Q: What is the starting design, and how does it sit on its target? The target is a Retrotransposon Copia-like N-terminal domain-containing protein from Pentapetalae.

Target sequence: MTGKEKTSPKFEDPNHPLYLHHSDHPGVVLVSQPLAEDNYSTWSRAMMMALRAKNKVGFVDGSLEKPGSSSADELQQWNRCNDMVKSWLLNSLSREIAPSVIYCDLALEIWALEIWVELKERF

Starting nanobody: QVQLVESGGGLVQPGGSLRLSCAASGIGFDILVSGWYRQAPGKQRELVARSTLDLFTYYADSVKGRFTISRDNDKSTVYLQMNSLKPEDTAVYYCNILSVYRETRRLEYSWGQGTQVTVSS

This is the structural model for those sequences.
Amino acid sequence: MTGKEKTSPKFEDPNHPLYLHHSDHPGVVLVSQPLAEDNYSTWSRAMMMALRAKNKVGFVDGSLEKPGSSSADELQQWNRCNDMVKSWLLNSLSREIAPSVIYCDLALEIWALEIWVELKERF
Amino acid sequence: QVQLVESGGGLVQPGGSLRLSCAASGIGFDILVSGWYRQAPGKQRELVARSTLDLFTYYADSVKGRFTISRDNDKSTVYLQMNSLKPEDTAVYYCNILSVYRETRRLEYSWGQGTQVTVSS
């Protein structure tokens, strides 16, 4: 008799938006060429494809809202996922852009600033 | 500091429409992310719509197809068009904007003080 059906939860479901595979870690490099002056279109497509494969697009397109404090376990897992996506984005930045985004709290802020930099510097 | 002034709320009958405006003012900034939140009496504030530049747009399921977020960059103004309003849409609506200062690339969140929307017959 095991009596320890204990595990939990929904975060172990690979289809759950807050699922993290054991191979996911802050040092992973998702795109082969860092973001640079002339490659935003290619970089953004490659990064979006990688995030979609990991079911993490919601952290950059804003569709996955940070939970309220009343959901402590979900908030902790959300923060872990958000920090993971932030790390992946930061790993893909050139040195020119990284100082601007290192203090962003949310992954979507990093992406929004990267898009803004690309568009503003072209015009 | 970027300051926000919301307007356009009011009393409307079920099925009616309202357009909320959120005028942002300040020096040397651009809007990165625009959002509308709402808080009904006795409930927690909830995200209604969010737009990241012109690239990503999110709507809560309860408002999809009825509400549209948009913005006018020349006027630094964000809008929420609310159609087919229902009594459950009654709430105080808050504008939330993430700005970037052009010279420093510093980020700043700003909140409006809220505008009341009441849907009742």

A: The structures and changes in binding described here all come from computation, not measurement. Residues are numbered sequentially along each chain, without an antibody scheme.

The binder covers a largely hydrophobic target helix and a neighboring loop. On the helix, binder Asp30 hydrogen-bonds to Trp116, while binder Leu32, Val100 and Arg102 lie against that tryptophan. Binder Thr52 meets target Ala112, binder Leu53 and Leu55 meet Ile115, and binder Leu98, Leu107 and Tyr109 gather around Glu109. At the loop, binder Phe56 and Tyr58 touch Asp61 and Ser63 respectively, and binder Tyr37, Leu47 and Arg50 engage Glu65.

Q: What does the first step, p.Leu107Lys in the binder's CDR3, do?

A: Predicted affinity is much lower, so the starting design remains the current lead. Leucine rests against target Glu109. Lysine might seem a natural partner for that acid, but the mutant cannot be placed reliably, so its contacts offer no explanation.

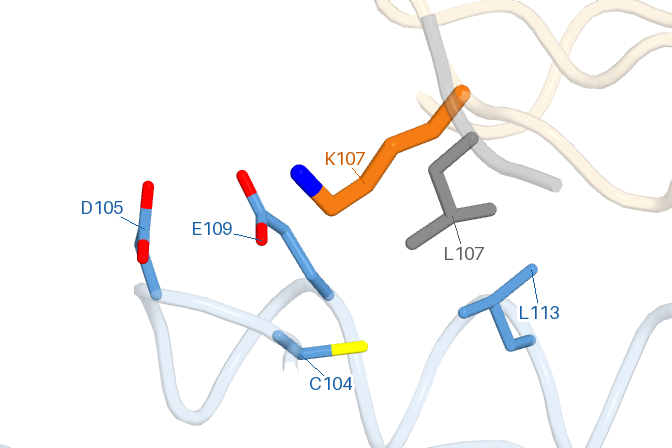
The p.Leu107Lys site, with the old side chain gray, the new one orange, and target Cys104, Asp105, Glu109 and Leu113 blue. Only one of the repeated predictions is pictured each time, with dashes for its possible hydrogen bonds; only those that persist from model to model count as bonds in the text.

Q: What about p.Phe56Tyr in CDR2?

A: The calculation favors it, and it becomes the current lead. The ring keeps target Asp61 and Trp111 and trades Met48 and Val60 for Ile115. A hydroxyl-bearing ring may suit this boundary between an acidic loop and a hydrophobic helix.

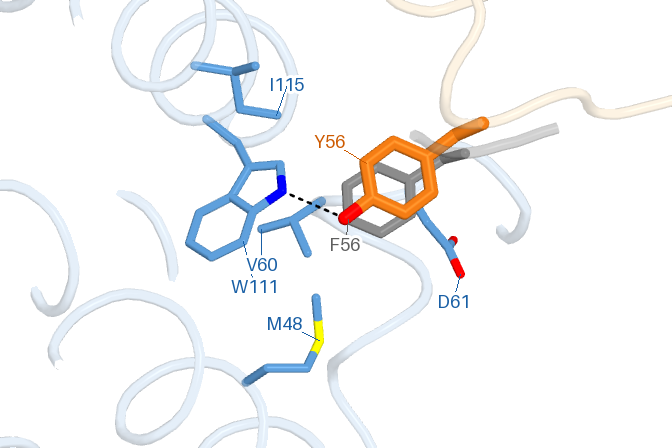
The p.Phe56Tyr site with target Met48, Val60, Asp61, Trp111 and Ile115.

Q: How does p.Val100Gly in CDR3 fare?

A: Predicted affinity is lower, and valine stays. Valine covers target Leu113 and Trp116, whereas glycine only grazes Trp116. Binder Leu53, Leu55 and Arg102 also lose contacts with the helix, suggesting that this side chain supports the packing around it.

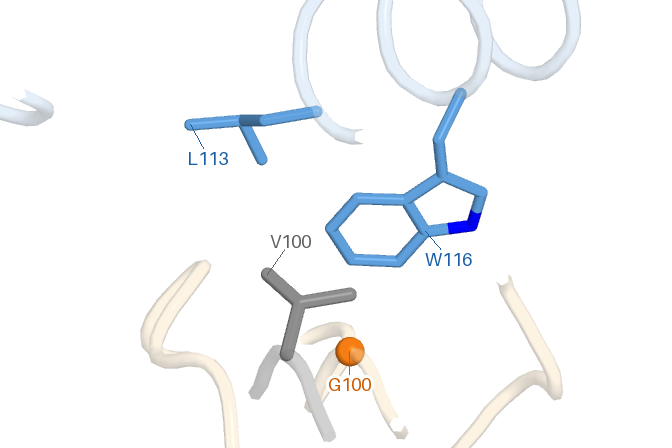
The p.Val100Gly site beside target Leu113 and Trp116.

Q: And p.Thr52Val in CDR2?

A: This step gives higher predicted affinity and joins p.Phe56Tyr in the current lead. The residue's contact shifts from target Ala112 to Leu108, although binder Tyr56 loses its packing against Trp111. Replacing a hydroxyl with a methyl preserves the branched shape and probably suits this nonpolar patch better.

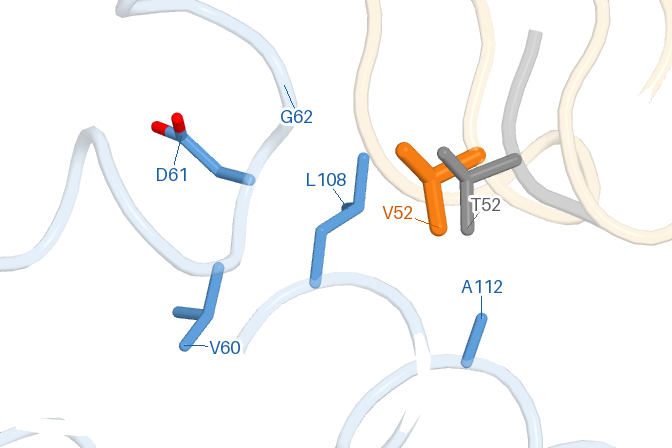
The p.Thr52Val site with target Leu108, Ala112 and Val60 through Gly62.

Q: What happens with p.Leu53Val, one residue along?

A: Predicted affinity is essentially unchanged, so leucine is kept. Both side chains touch target Ala112 and Ile115, so the shorter one apparently reaches far enough. Binder Tyr56 gains a hydrogen bond to target Trp111 without a clear net benefit.

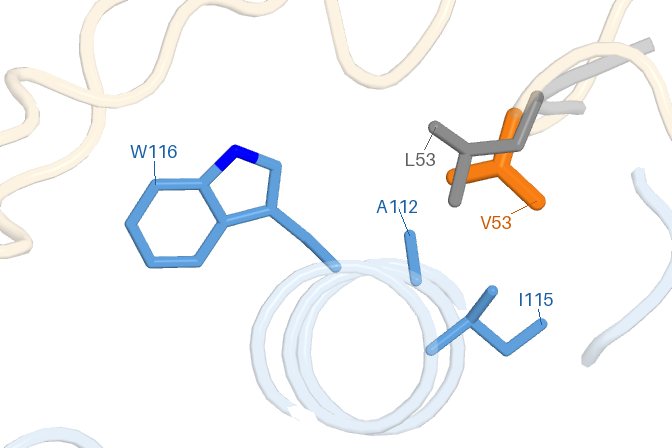
The p.Leu53Val site beside target Ala112, Ile115 and Trp116.

Q: How about p.Arg102Trp in CDR3?

A: It is disfavored by the calculation and dropped. Arginine lies against target Trp116 and Lys120, despite sharing the lysine's charge. Tryptophan removes that repulsion but only brushes both residues, and binder Tyr37, Arg105 and Leu107 lose packing too. A flexible chain may fit here better than a rigid ring.

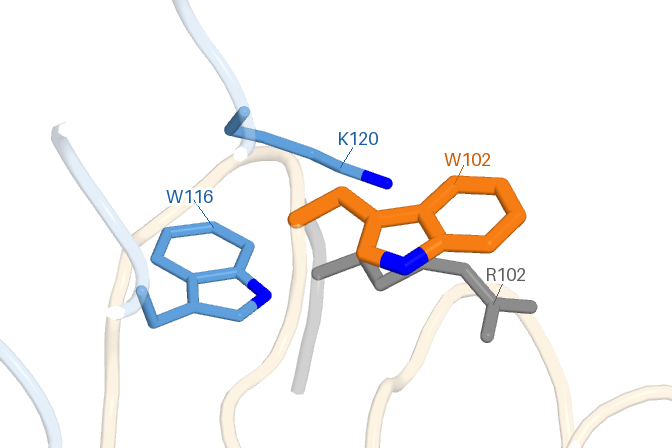
The p.Arg102Trp site with target Trp116 and Lys120.

Q: What does p.Leu53Tyr in CDR2 do?

A: The calculation finds little difference, and the current lead stands. Tyrosine keeps target Ile115, gives up Ala112 and reaches Trp116 and Leu119. Together with the valine result, this suggests room for side chains of several sizes along the helix.

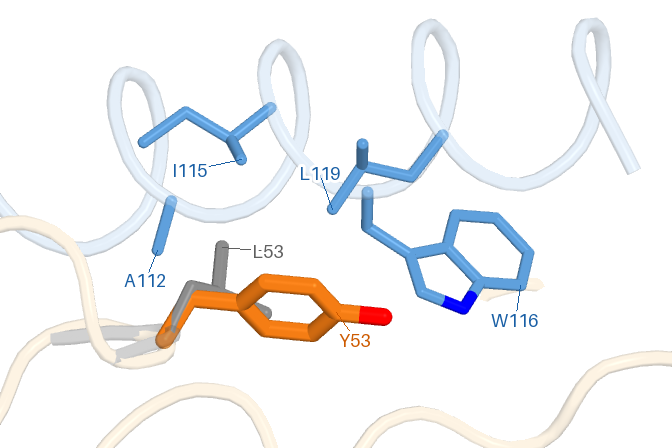
The p.Leu53Tyr site with target Ala112, Ile115, Trp116 and Leu119.

Q: And p.Ser34Pro in CDR1?

A: Predicted affinity is lower, so serine stays. Neither residue touches the target consistently, so the effect is presumably indirect. Proline restricts the backbone and removes an amide hydrogen, which could shift its neighbors. Binder Tyr37 loses packing against target Glu65, and binder Arg105 moves from target Trp116 to Ser100.

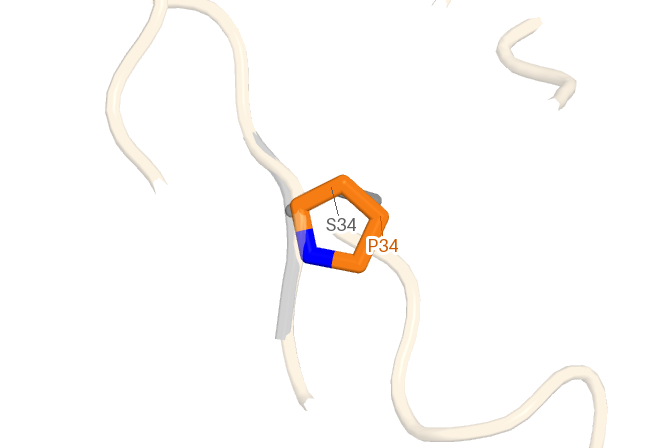
The p.Ser34Pro site, with the old binder laid onto the new pose and no target residue near enough to draw.

Q: What comes of p.Tyr58Lys in CDR2?

A: The calculation strongly disfavors it, and it is set aside. Lysine still touches target Ser63, as tyrosine does. However, binder Tyr37 loses its hydrogen bond and packing with target Glu65, and binder Leu107 leaves Glu109. The ring may help hold the wider interface in position.

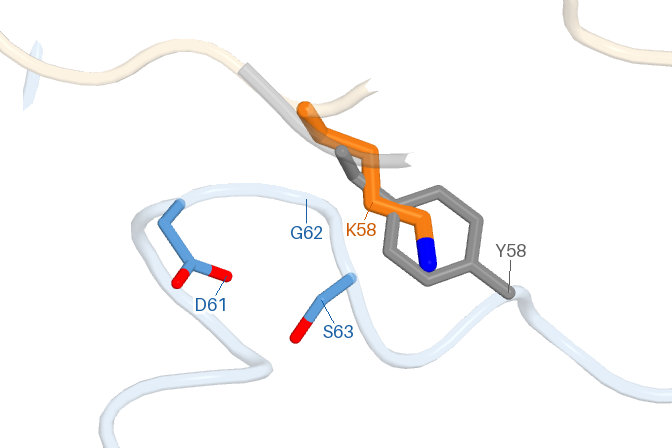
The p.Tyr58Lys site beside target Asp61, Gly62 and Ser63.

Q: How does p.Val100Met in CDR3 compare with the current lead?

A: Its predicted affinity is far lower, so valine stays again. Both residues contact target Trp116, but with methionine, binder Arg102 loses that ring, even as binder Tyr56 regains Trp111. Glycine costs the same Arg102 contact, which suggests that this position needs a compact side chain of about valine's size.

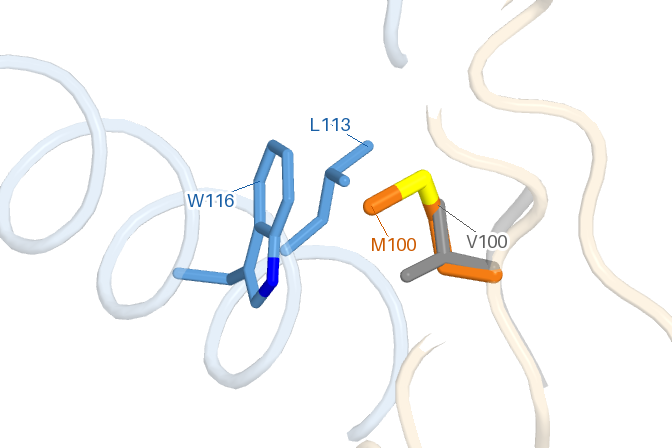
The p.Val100Met site with target Leu113 and Trp116.

Q: What about p.Tyr56Arg in CDR2?

A: This mutation is disfavored by the calculation and is not kept. Arginine preserves the tyrosine's contacts in the current lead, target Met48 and Asp61, and adds a salt bridge to Asp61. It also sits near the target's own Arg52, so repulsion or the loss of the ring may outweigh the new pairing.

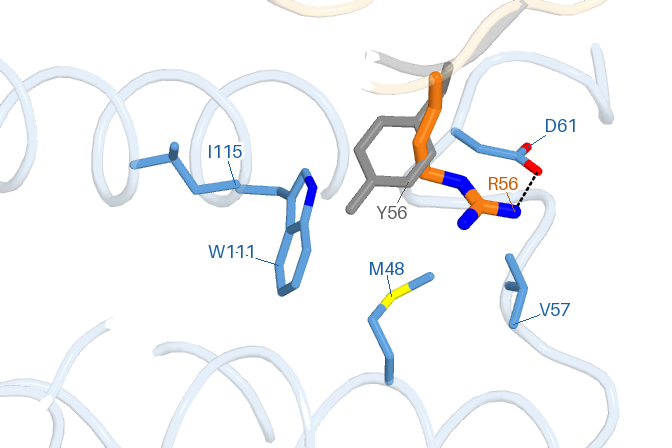
The p.Tyr56Arg site with target Met48, Val57, Asp61, Trp111 and Ile115.

Q: And p.Tyr56Lys at the same position?

A: Predicted affinity is lower here too, and tyrosine remains. Lysine touches target Asp61 without a salt bridge, loses Met48 and again approaches target Arg52. A nearby acid does not seem enough to make this a good place for positive charge.

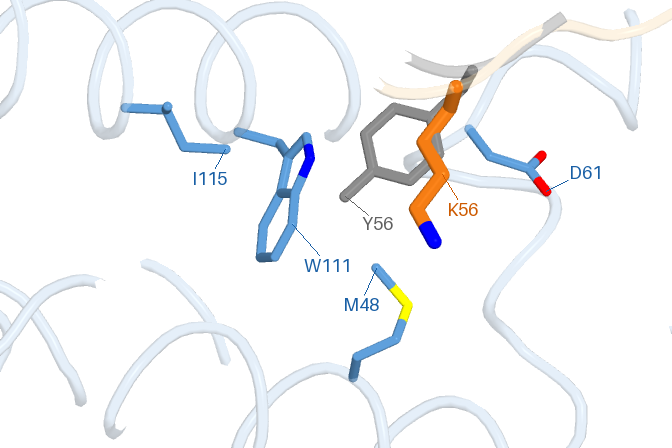
The p.Tyr56Lys site with target Met48, Asp61, Trp111 and Ile115.

Q: What does p.Tyr58Arg in CDR2 give?

A: It gives much lower predicted affinity, leaving the current lead in place. Arginine keeps the contact with target Ser63 and adds a hydrogen bond to its backbone, while binder Arg105 gains polar links to target Glu96 and Ser100. Yet, as with lysine here, binder Tyr37 lets go of Glu65 and binder Leu107 of Glu109. Those shared losses plausibly matter more than the gains.

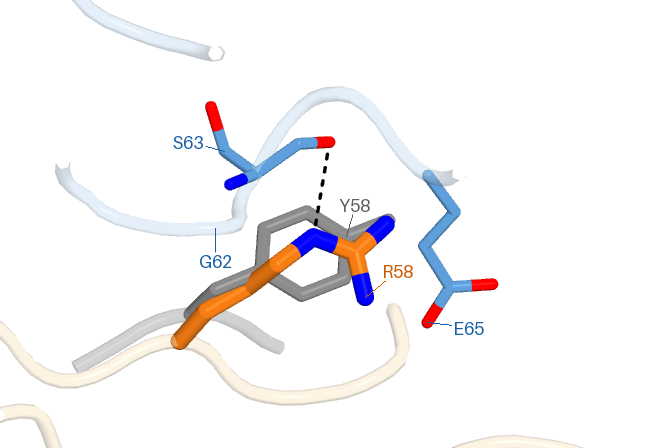
The p.Tyr58Arg site beside target Gly62, Ser63 and Glu65.

Q: How does p.Leu55Ser in CDR2 fare?

A: The calculation favors it, and the current lead becomes p.Thr52Val + p.Leu55Ser + p.Phe56Tyr. Leucine rests on target Ile115, which serine hardly reaches, but binder Tyr56 now hydrogen-bonds to target Trp111. The smaller, polar residue may let its neighbor settle. That bond also appears with p.Leu53Val to no clear advantage, so it may be only part of the reason.

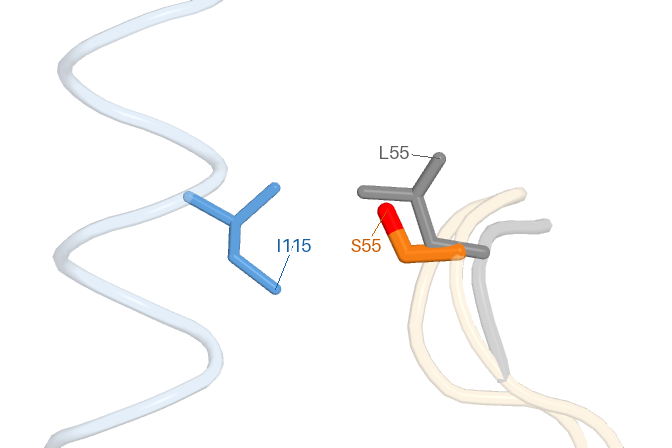
The p.Leu55Ser site beside target Ile115.

Q: What happens with p.Arg50Gln in CDR2?

A: Predicted affinity is far lower, and arginine is retained. Arginine forms a salt bridge with target Glu65 and a hydrogen bond to the Gly62 backbone. The shorter, neutral glutamine bonds to the Asp61 backbone instead. Binder Tyr37 also loses Glu65, and binder Gln44 loses Ser70, so arginine's reach and charge probably anchor this target loop.

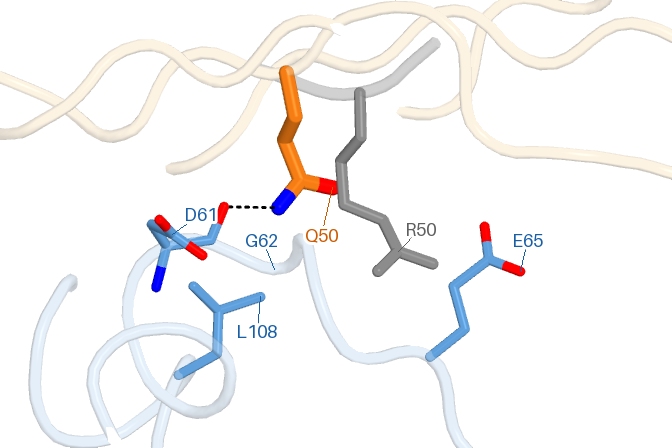
The p.Arg50Gln site with target Asp61, Gly62, Glu65 and Leu108.

Q: And p.Ser55Gly in CDR2?

A: The calculation disfavors this step, so serine stays. The faint contact with target Ile115 disappears, as do the hydrogen bonds from binder Tyr56 to Trp111 and binder Gln44 to Ser70. Glycine may leave CDR2 too flexible, whereas serine sheds leucine's bulk without that cost.

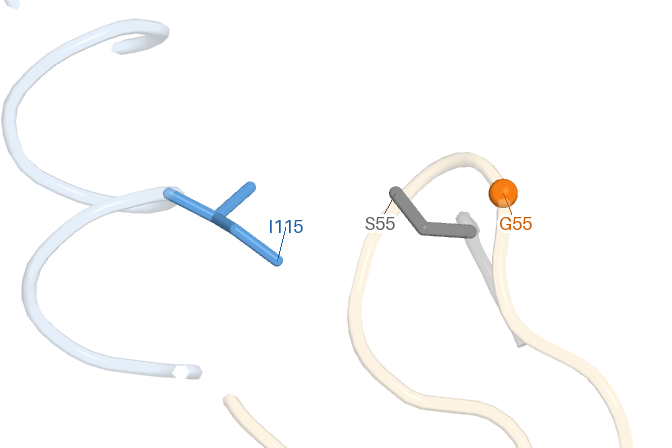
The p.Ser55Gly site with target Ile115.

Q: What about p.Arg105Tyr in CDR3?

A: It is strongly disfavored by the calculation and is not carried forward. Arginine leans on target Trp116. Tyrosine keeps that contact, adds Ile97 and Ser100, and hydrogen-bonds to Lys120. Across the interface, though, binder Arg50 loses its salt bridge to Glu65, binder Leu47 its packing there, and binder Gln44 its bond to Ser70. The local gains may pull the binder away from the target loop.

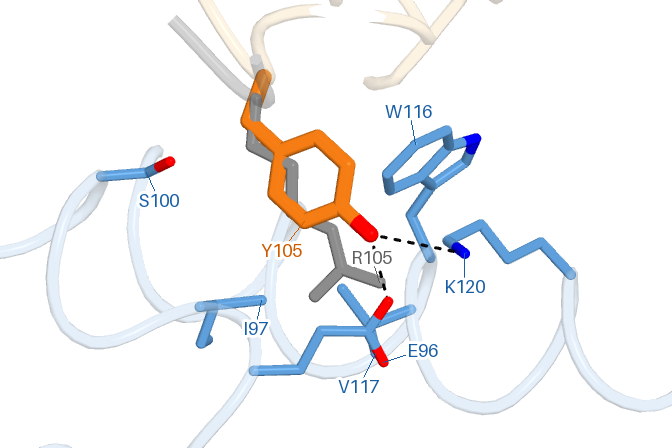
The p.Arg105Tyr site with target Glu96, Ile97, Ser100, Trp116, Val117 and Lys120.

Q: Which design comes out best overall?

A: It is p.Thr52Val + p.Leu55Ser + p.Phe56Tyr, with all three mutations in CDR2. Its predicted affinity is much higher than the starting design's and its interface is modelled with confidence, though whether it really binds is unknown.

Final sequence: QVQLVESGGGLVQPGGSLRLSCAASGIGFDILVSGWYRQAPGKQRELVARSVLDSYTYYADSVKGRFTISRDNDKSTVYLQMNSLKPEDTAVYYCNILSVYRETRRLEYSWGQGTQVTVSS

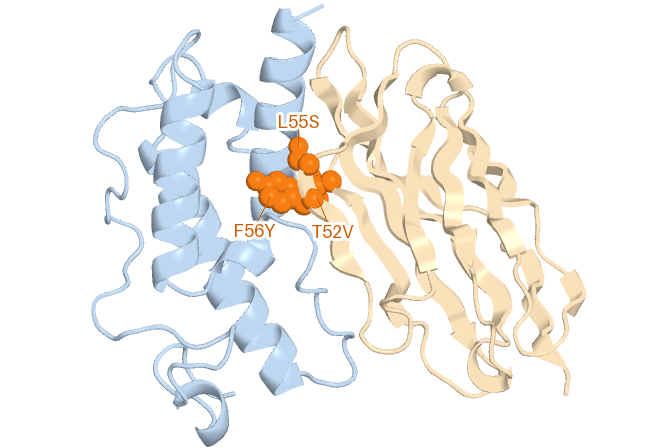
The whole final complex, with the target pale blue, the binder pale orange and the side chains of p.Thr52Val + p.Leu55Ser + p.Phe56Tyr as orange spheres.

Q: What does this target want from a binder?

A: The predictions favor holding the helix and the loop together. On the helix, they favor compact hydrophobic side chains: binder Val52 against target Leu108 and Ala112, and binder Val100 against Leu113 and Trp116. Binder Arg102 and Arg105 flank that tryptophan, and binder Leu107 covers Glu109. Binder Asp30, Leu32 and Tyr109 also contact the helix, but no step tests them.

At the loop, the predictions favor a long, positive side chain at binder position 50, pairing with target Glu65 alongside binder Tyr37. They prefer tyrosine at binder positions 56 and 58 and serine at 55, while 53 accepts leucine, valine or tyrosine about equally.

They disfavor positive charge at binder positions 56, 58 and 107, glycine at 55 and 100, proline at 34, methionine at 100, and the aromatic replacements tried at 102 and 105. New contacts deserve particular caution when they come at the expense of the modelled hold on target Glu65.